Shaping a nanobody against a Sinorhizobium NUDIX hydrolase

The target is a NUDIX hydrolase domain-containing protein from Sinorhizobium, possibly just one domain of it: MSPDAQKVLIYATWRGSLLVFDEPDFPEIELQVPGGTIEPGESPEGAARREFFEETGLTLPDTATQFATRDFRYGKGDREICHRRHYFHVALEGEQRQT

The starting nanobody, numbered sequentially along the chain rather than by an antibody scheme: QVQLQESGGGLVQAGGSLRLSCAVSGITFSEYPIYWYRQAPGKQRELVAIIKTDGRGIYADSAKGRFTISRDNTKNTVYLQMDNLKPEDTAVYYCNADWEGLQYWGQGTQVTVSS

Predicted starting complex, target first:
Amino acid sequence: MSPDAQKVLIYATWRGSLLVFDEPDFPEIELQVPGGTIEPGESPEGAARREFFEETGLTLPDTATQFATRDFRYGKGDREICHRRHYFHVALEGEQRQT
Amino acid sequence: QVQLQESGGGLVQAGGSLRLSCAVSGITFSEYPIYWYRQAPGKQRELVAIIKTDGRGIYADSAKGRFTISRDNTKNTVYLQMDNLKPEDTAVYYCNADWEGLQYWGQGTQVTVSS
């Protein structure tokens, strides 16, 4: 079964702290990790590199690994929507951290 | 069978311009984003720009306002126009594609910016 969308999320840690940012235009949304929708022609790894770069300005290290894939299902009207999330982790080194 | 070939590098004075090309074969070019990276001696490889399938570019802060990435789907080629070059831009520039879970790299083209 194909999902309605596929997404990546990148959990980047530095000295045990998680790289996050807020969304000031949508204050009900809690702090977010870098991520977004996988686009046409992208692998999950490619999307992770792009989303991390776009949102943090940093190059995703080659040590980043996918550690989970989970399907999230929720109702919208009389349909069930399925989003497949690909979870990546990377430990950042040095001064690449951005908060 | 996927191949990427960079060209257009060279020696240029600070403030000058270069246009790099990346010729891509072995994939359906219009369906894939293409990445430009650079690597200076002794430094980690860093992402400089991405060209998405819809033609939009995403840039490193060091490149914004100076570099422009574009694609020509009729020639299966990605371009990186580099203006107002600085000595800090000196590096080998690589193009990269991600196809079926594998990354493909060109051989690189040297860019040297003299002061």

Every structure and binding effect here is computed rather than measured.

The P33L+N96Q variant should bind about as well as the starting design, our first baseline. In CDR1, leucine keeps proline's contact with the target's E42 and also reaches E39. In CDR3, the longer glutamine loses the hydrogen bond that N96 makes to the target's R49. Nearby contacts shift too, with Y35 leaving R49 and bonding to E42. Gains and losses may cancel, and the baseline stays.

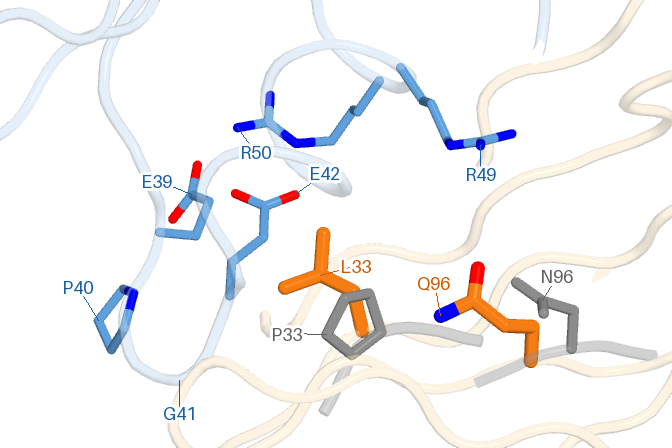
P33L+N96Q near the target's E39, E42, R49 and R50, with old side chains in gray, new ones in orange and target residues in blue. Here and below, any dashes link polar atoms that lie close in one sampled model; some don't hold up in repeat predictions, and the text doesn't count them.

Next comes K52Q+Y59K in CDR2, which hurts predicted binding badly. The binder's K52 forms a salt bridge with the target's E39, despite lying near the like-charged R50, while Y59 only grazes the target's F53. The variant has no reliable placement on the target. Losing the salt bridge is a plausible cause, though the two swaps can't be separated.

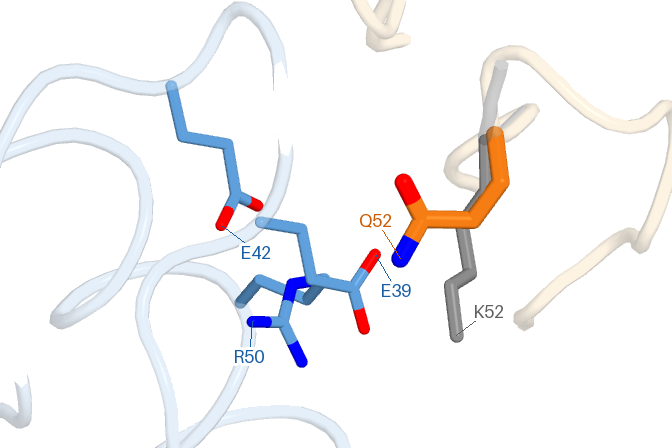
K52Q laid onto the baseline pose, beside the target's E39, E42 and R50.

D98S is worth a look, because it sharply impairs modelled binding. This CDR3 aspartate pairs with the target's R49 and hydrogen-bonds to S43 and the backbone of G46, at the start of a helix. Serine is shorter and neutral, so it cannot make the salt bridge, and no convincing pose emerges. With nothing else changed, the result points to D98 as an anchor.

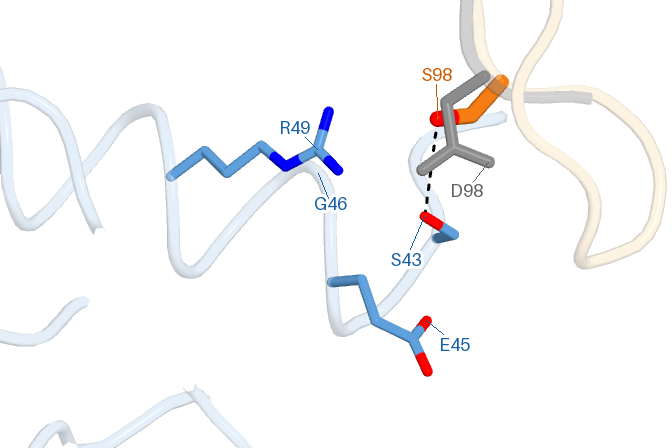
D98S beside the target's S43, E45, G46 and R49.

The I58V+D98S variant should bind less avidly than the baseline. Besides removing that aspartate, it trims a CDR2 isoleucine that rests on the target's R50, F53 and E54. The drop is milder than for D98S alone, but neither variant settles into a trustworthy pose, so this is thin evidence for valine.

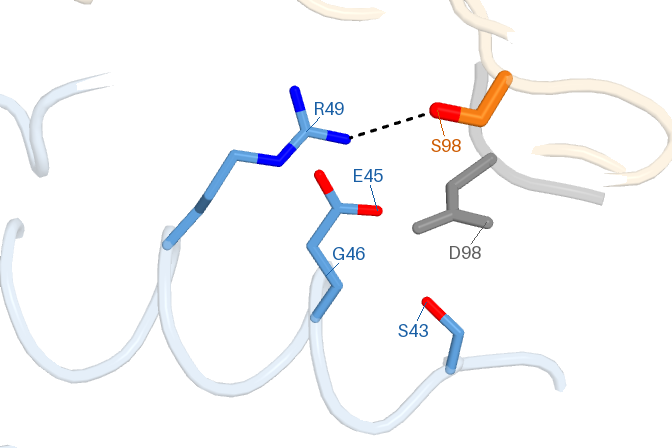
The D98S swap of this pair, with the target's S43, E45, G46 and R49.

Trying I58W alone brings a large loss in predicted binding. Isoleucine fits against the target's F53 ring and the carbon stretches of the R50 and E54 side chains. Tryptophan is also hydrophobic, but may be too bulky for this patch of helix. Without a dependable pose, that remains an inference.

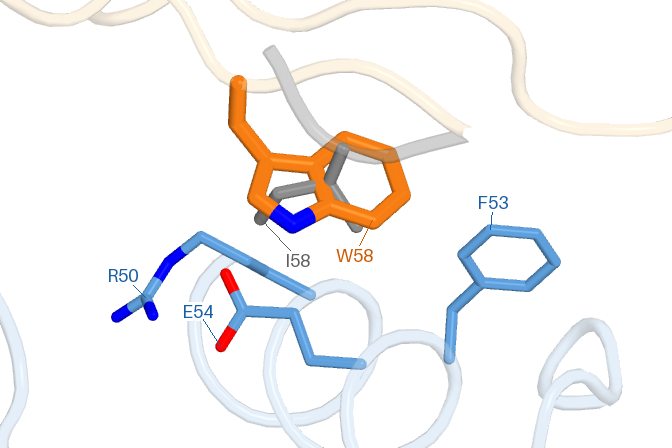
I58W next to the target's R50, F53 and E54.

Y32E+I50V greatly weakens computed binding. In the baseline, Y32 of CDR1 leans on the target's G41, and I50 of CDR2 covers R50 and F53. Glutamate brings negative charge toward a loop already carrying E39 and E42, while valine offers the helix less hydrophobic surface. Either could be why the variant finds no clear binding position.

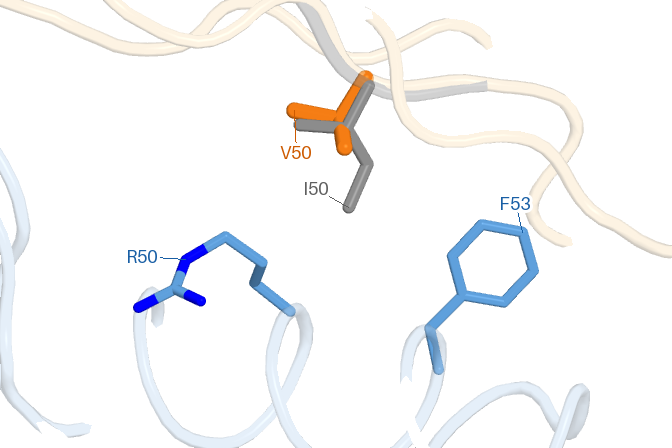
I50V laid onto the baseline pose, with the target's R50 and F53.

The I34M variant should bind more avidly than the baseline. Neither residue at this CDR1 position makes steady contact with the target. The binder even gives up Y35's hydrogen bond to the target's G46 backbone and R45's salt bridge to D62, so contacts don't explain the gain. This side chain usually faces the nanobody's core, where methionine might adjust how the loop sits. I34M becomes the baseline.

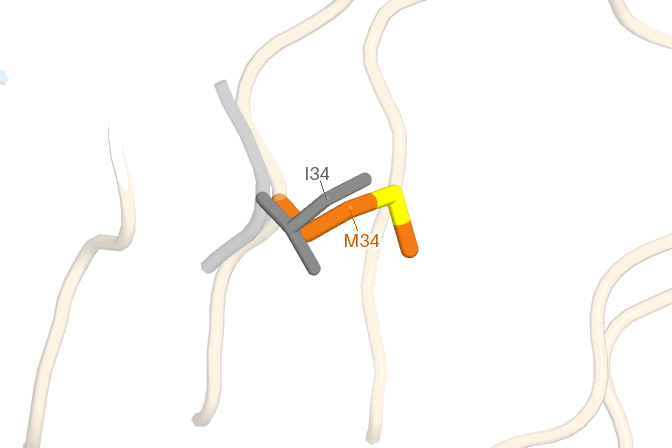
I34M, with no target residue close enough to be drawn.

With T53P+G101L, predicted binding falls steeply. The binder's T53, in CDR2, only brushes the target's P40, and G101, in CDR3, hardly reaches S43. There is little contact to lose, yet no credible pose remains. Loop shape may be the issue, since adding proline and removing glycine both restrict the backbone.

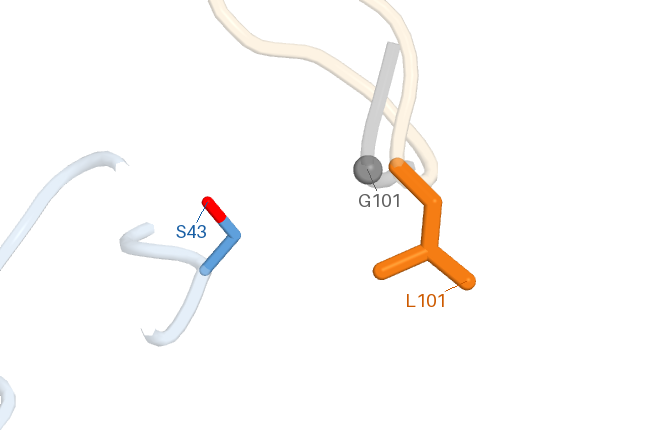
G101L laid onto the baseline pose, near the target's S43.

T53S+D98T does serious damage to modelled binding. Serine is a small change at a position that scarcely meets the target's P40. Threonine, however, lacks the charge that D98 presents to the target's R49. The variant can't be placed with confidence, and the earlier D98S result makes position 98 the likelier cause.

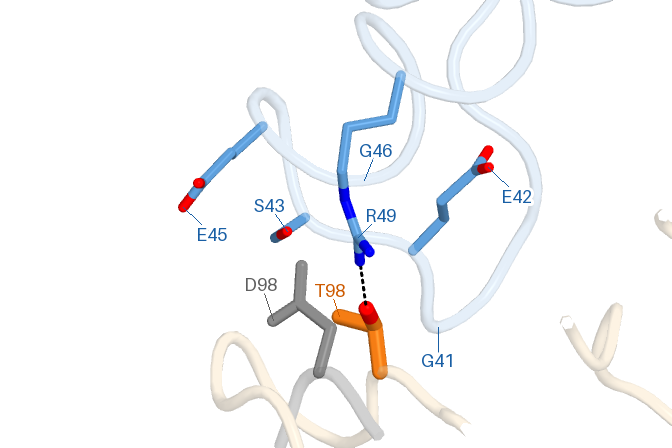
D98T among the target's G41, E42, S43, E45, G46 and R49.

The P33R variant should bind far less avidly than the baseline, where proline sits against the target's G41. Arginine might seem to suit that acidic loop, but the target's R50 is also close. There is no firm pose to inspect. Since leucine was tolerated here in a paired swap, charge looks a better explanation than size alone.

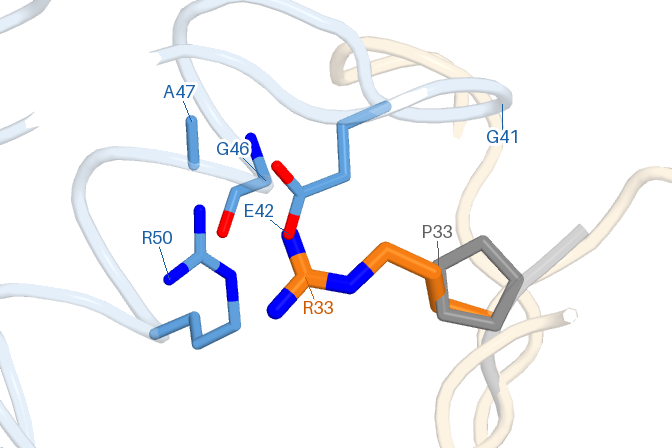
P33R laid onto the baseline pose, near the target's G41, E42 and R50.

Pairing Y35K+G101R cuts predicted binding heavily. The Y35 ring in CDR1 lies against the target's R49, and G101 is at the edge of the interface by S43. The swaps remove that ring and add positive charge near an arginine. Repulsion could account for the absence of a reliable pose, though neither swap is tested alone.

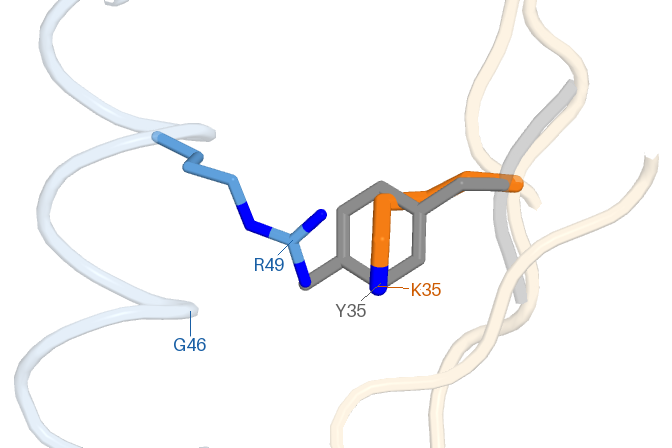
Y35K laid onto the baseline pose, beside the target's G46 and R49.

D98Q+Q103E leaves computed binding much weaker. Both CDR3 residues engage the target's R49 in the baseline, D98 through its salt bridge and Q103 through a hydrogen bond. The swaps effectively move the negative charge from 98 to 103, and no convincing pose results. An acid somewhere near R49 is apparently not enough.

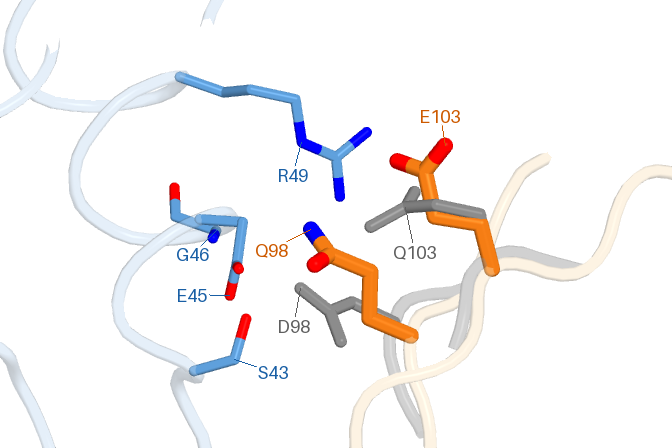
D98Q+Q103E laid onto the baseline pose, around the target's S43, E45, G46 and R49.

The Y32K+R56K variant should bind more tightly than the baseline. Where tyrosine simply rested on the target's G41, lysine hydrogen-bonds to its backbone, and a positive charge may suit the surrounding acidic loop. Position 56, in CDR2, has no steady target contact before or after. The visible change is at 32, but the gain belongs to the pair, and both swaps join the baseline.

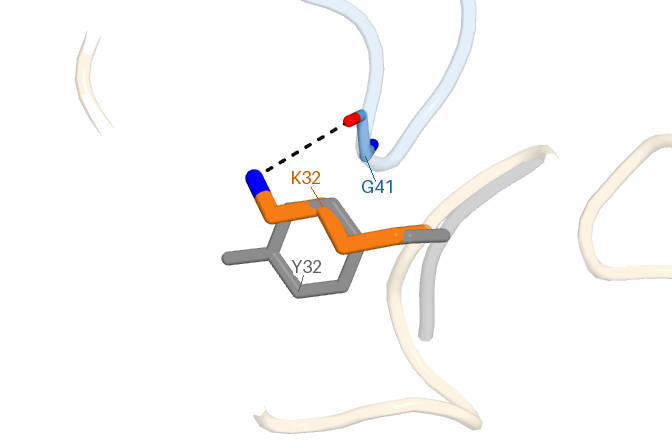
Y32K beside the target's G41.

N96D+D98N strongly reduces predicted binding. The new D96 does form a salt bridge with the target's R49, replacing asparagine's hydrogen bond. But N98 merely lies against R49, without the old salt bridge or the bond to S43. Relieving the like-charge contact between D98 and the target's E45 doesn't compensate. Again, the acid's position seems to matter.

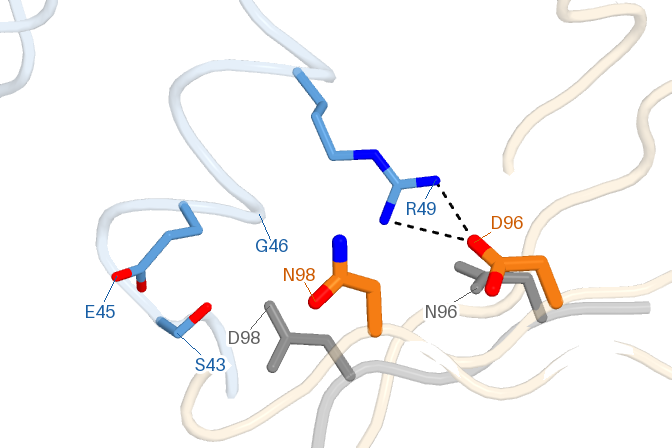
N96D+D98N with the target's S43, E45, G46 and R49.

K32R+D98S markedly impairs modelled binding. Arginine keeps the charge of K32, which bonds to the target's G41 backbone, while serine again removes the salt bridge to R49. No dependable pose appears. D98S was very costly by itself, so we learn little about arginine at 32.

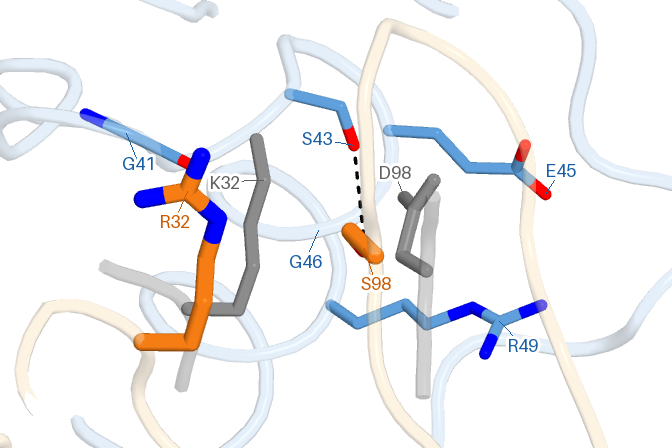
K32R+D98S near the target's G41, S43, E45, G46 and R49.

The K32N+Q103R variant should bind much more weakly than the baseline. Asparagine loses the hydrogen bond to the target's G41 and hardly touches it. R103 gains a salt bridge with the target's D62, but presses a positive charge against R49, where glutamine made a hydrogen bond. The binder's Y35, Y37 and N96 also lose their hold on R49, probably too high a price for the new bridge.

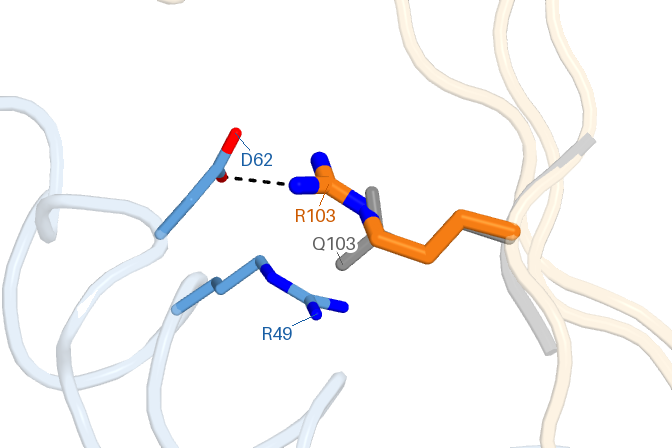
Q103R with the target's R49 and D62.

Turning to Y59W, predicted binding goes down. Both tyrosine and tryptophan at this CDR2 position only skim the target's F53. The larger ring adds no useful contact, and the contacts don't explain the decline.

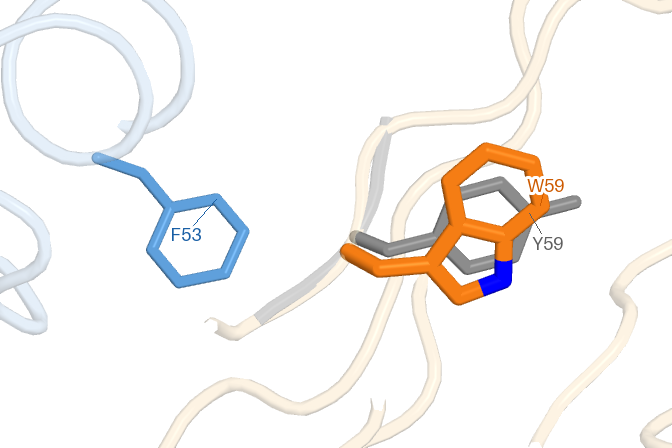
Y59W near the target's F53.

P33Y+W99D improves computed binding. Proline was only grazing the target's G41 and E42. Tyrosine hydrogen-bonds to E39 and lies against E42 and R50, spanning loop and helix without adding charge. Position 99, in CDR3, makes no steady target contact either way. Elsewhere, K32 loses its bond to G41, K52 is again near the target's R50, and D98 no longer crowds E45. Y33 is an appealing explanation, but it isn't tested alone. Both swaps enter the baseline.

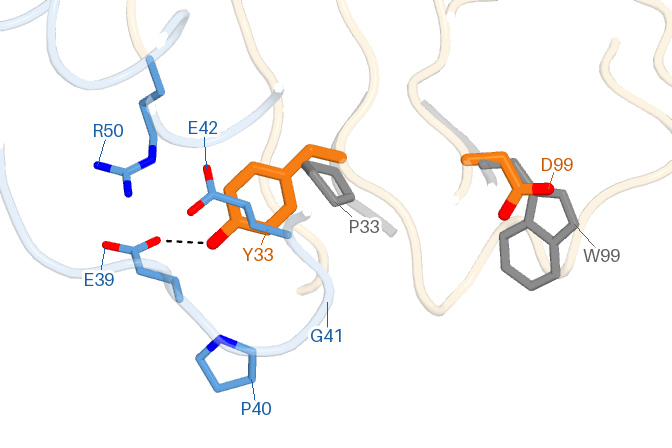
P33Y+W99D with the target's E39, P40, G41, E42 and R50.

The I58W+D98Y variant should bind far less avidly than the baseline. The nanobody moves to a different pose. W58 leaves the helix for a patch including the target's L19, V20 and F21, while Y98 abandons S43 and R49 for the target's L58 and Q96 through Q98. These new contacts apparently can't replace the original anchors.

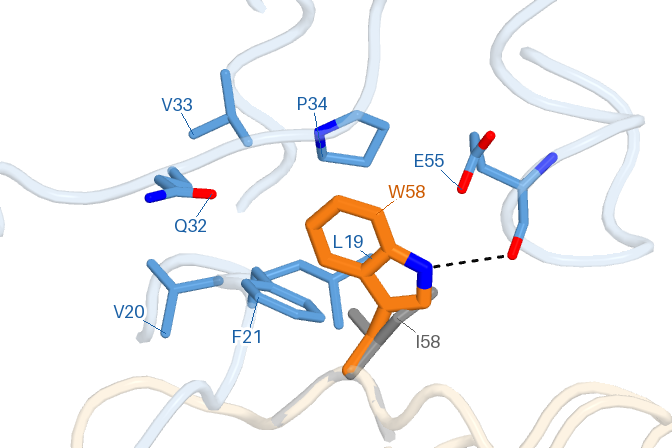
I58W with the baseline binder laid onto the new pose, near the target's L19, V20, F21, V33, P34 and E55.

The best design overall carries Y32K+P33Y+I34M+R56K+W99D. It is predicted to bind far better than the start, though its modelled interface is only moderately certain.

Its sequence is: QVQLQESGGGLVQAGGSLRLSCAVSGITFSEKYMYWYRQAPGKQRELVAIIKTDGKGIYADSAKGRFTISRDNTKNTVYLQMDNLKPEDTAVYYCNADDEGLQYWGQGTQVTVSS

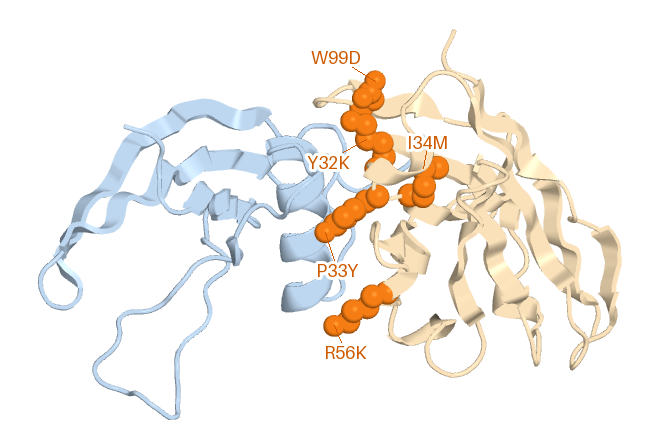
The final complex, with the target in pale blue, the binder in pale orange and the changed side chains as orange spheres.

The predictions favor a binder built around the target's R49. Keep aspartate at binder position 98 to pair with it and bond to S43, supported by the Y35 ring and neutral hydrogen-bonding side chains at Y37, N96 and Q103. Further along the helix, the target's F53 is covered by compact hydrophobic residues: I50 and I58, which also meet R50, and the framework's L47 and A60. L47 also holds the target's T59 through a backbone hydrogen bond.

At the acidic loop, the models favor K52 for its salt bridge and Y33 for its hydrogen bond, both to the target's E39. K32, M34, K56 and D99 belong to the favored design without steady target contacts, and only M34 was tested alone. The predictions argue against replacing D98 or relocating its charge, adding positive charge close to the target's R49 or at binder position 33, and putting tryptophan at 58 or 59.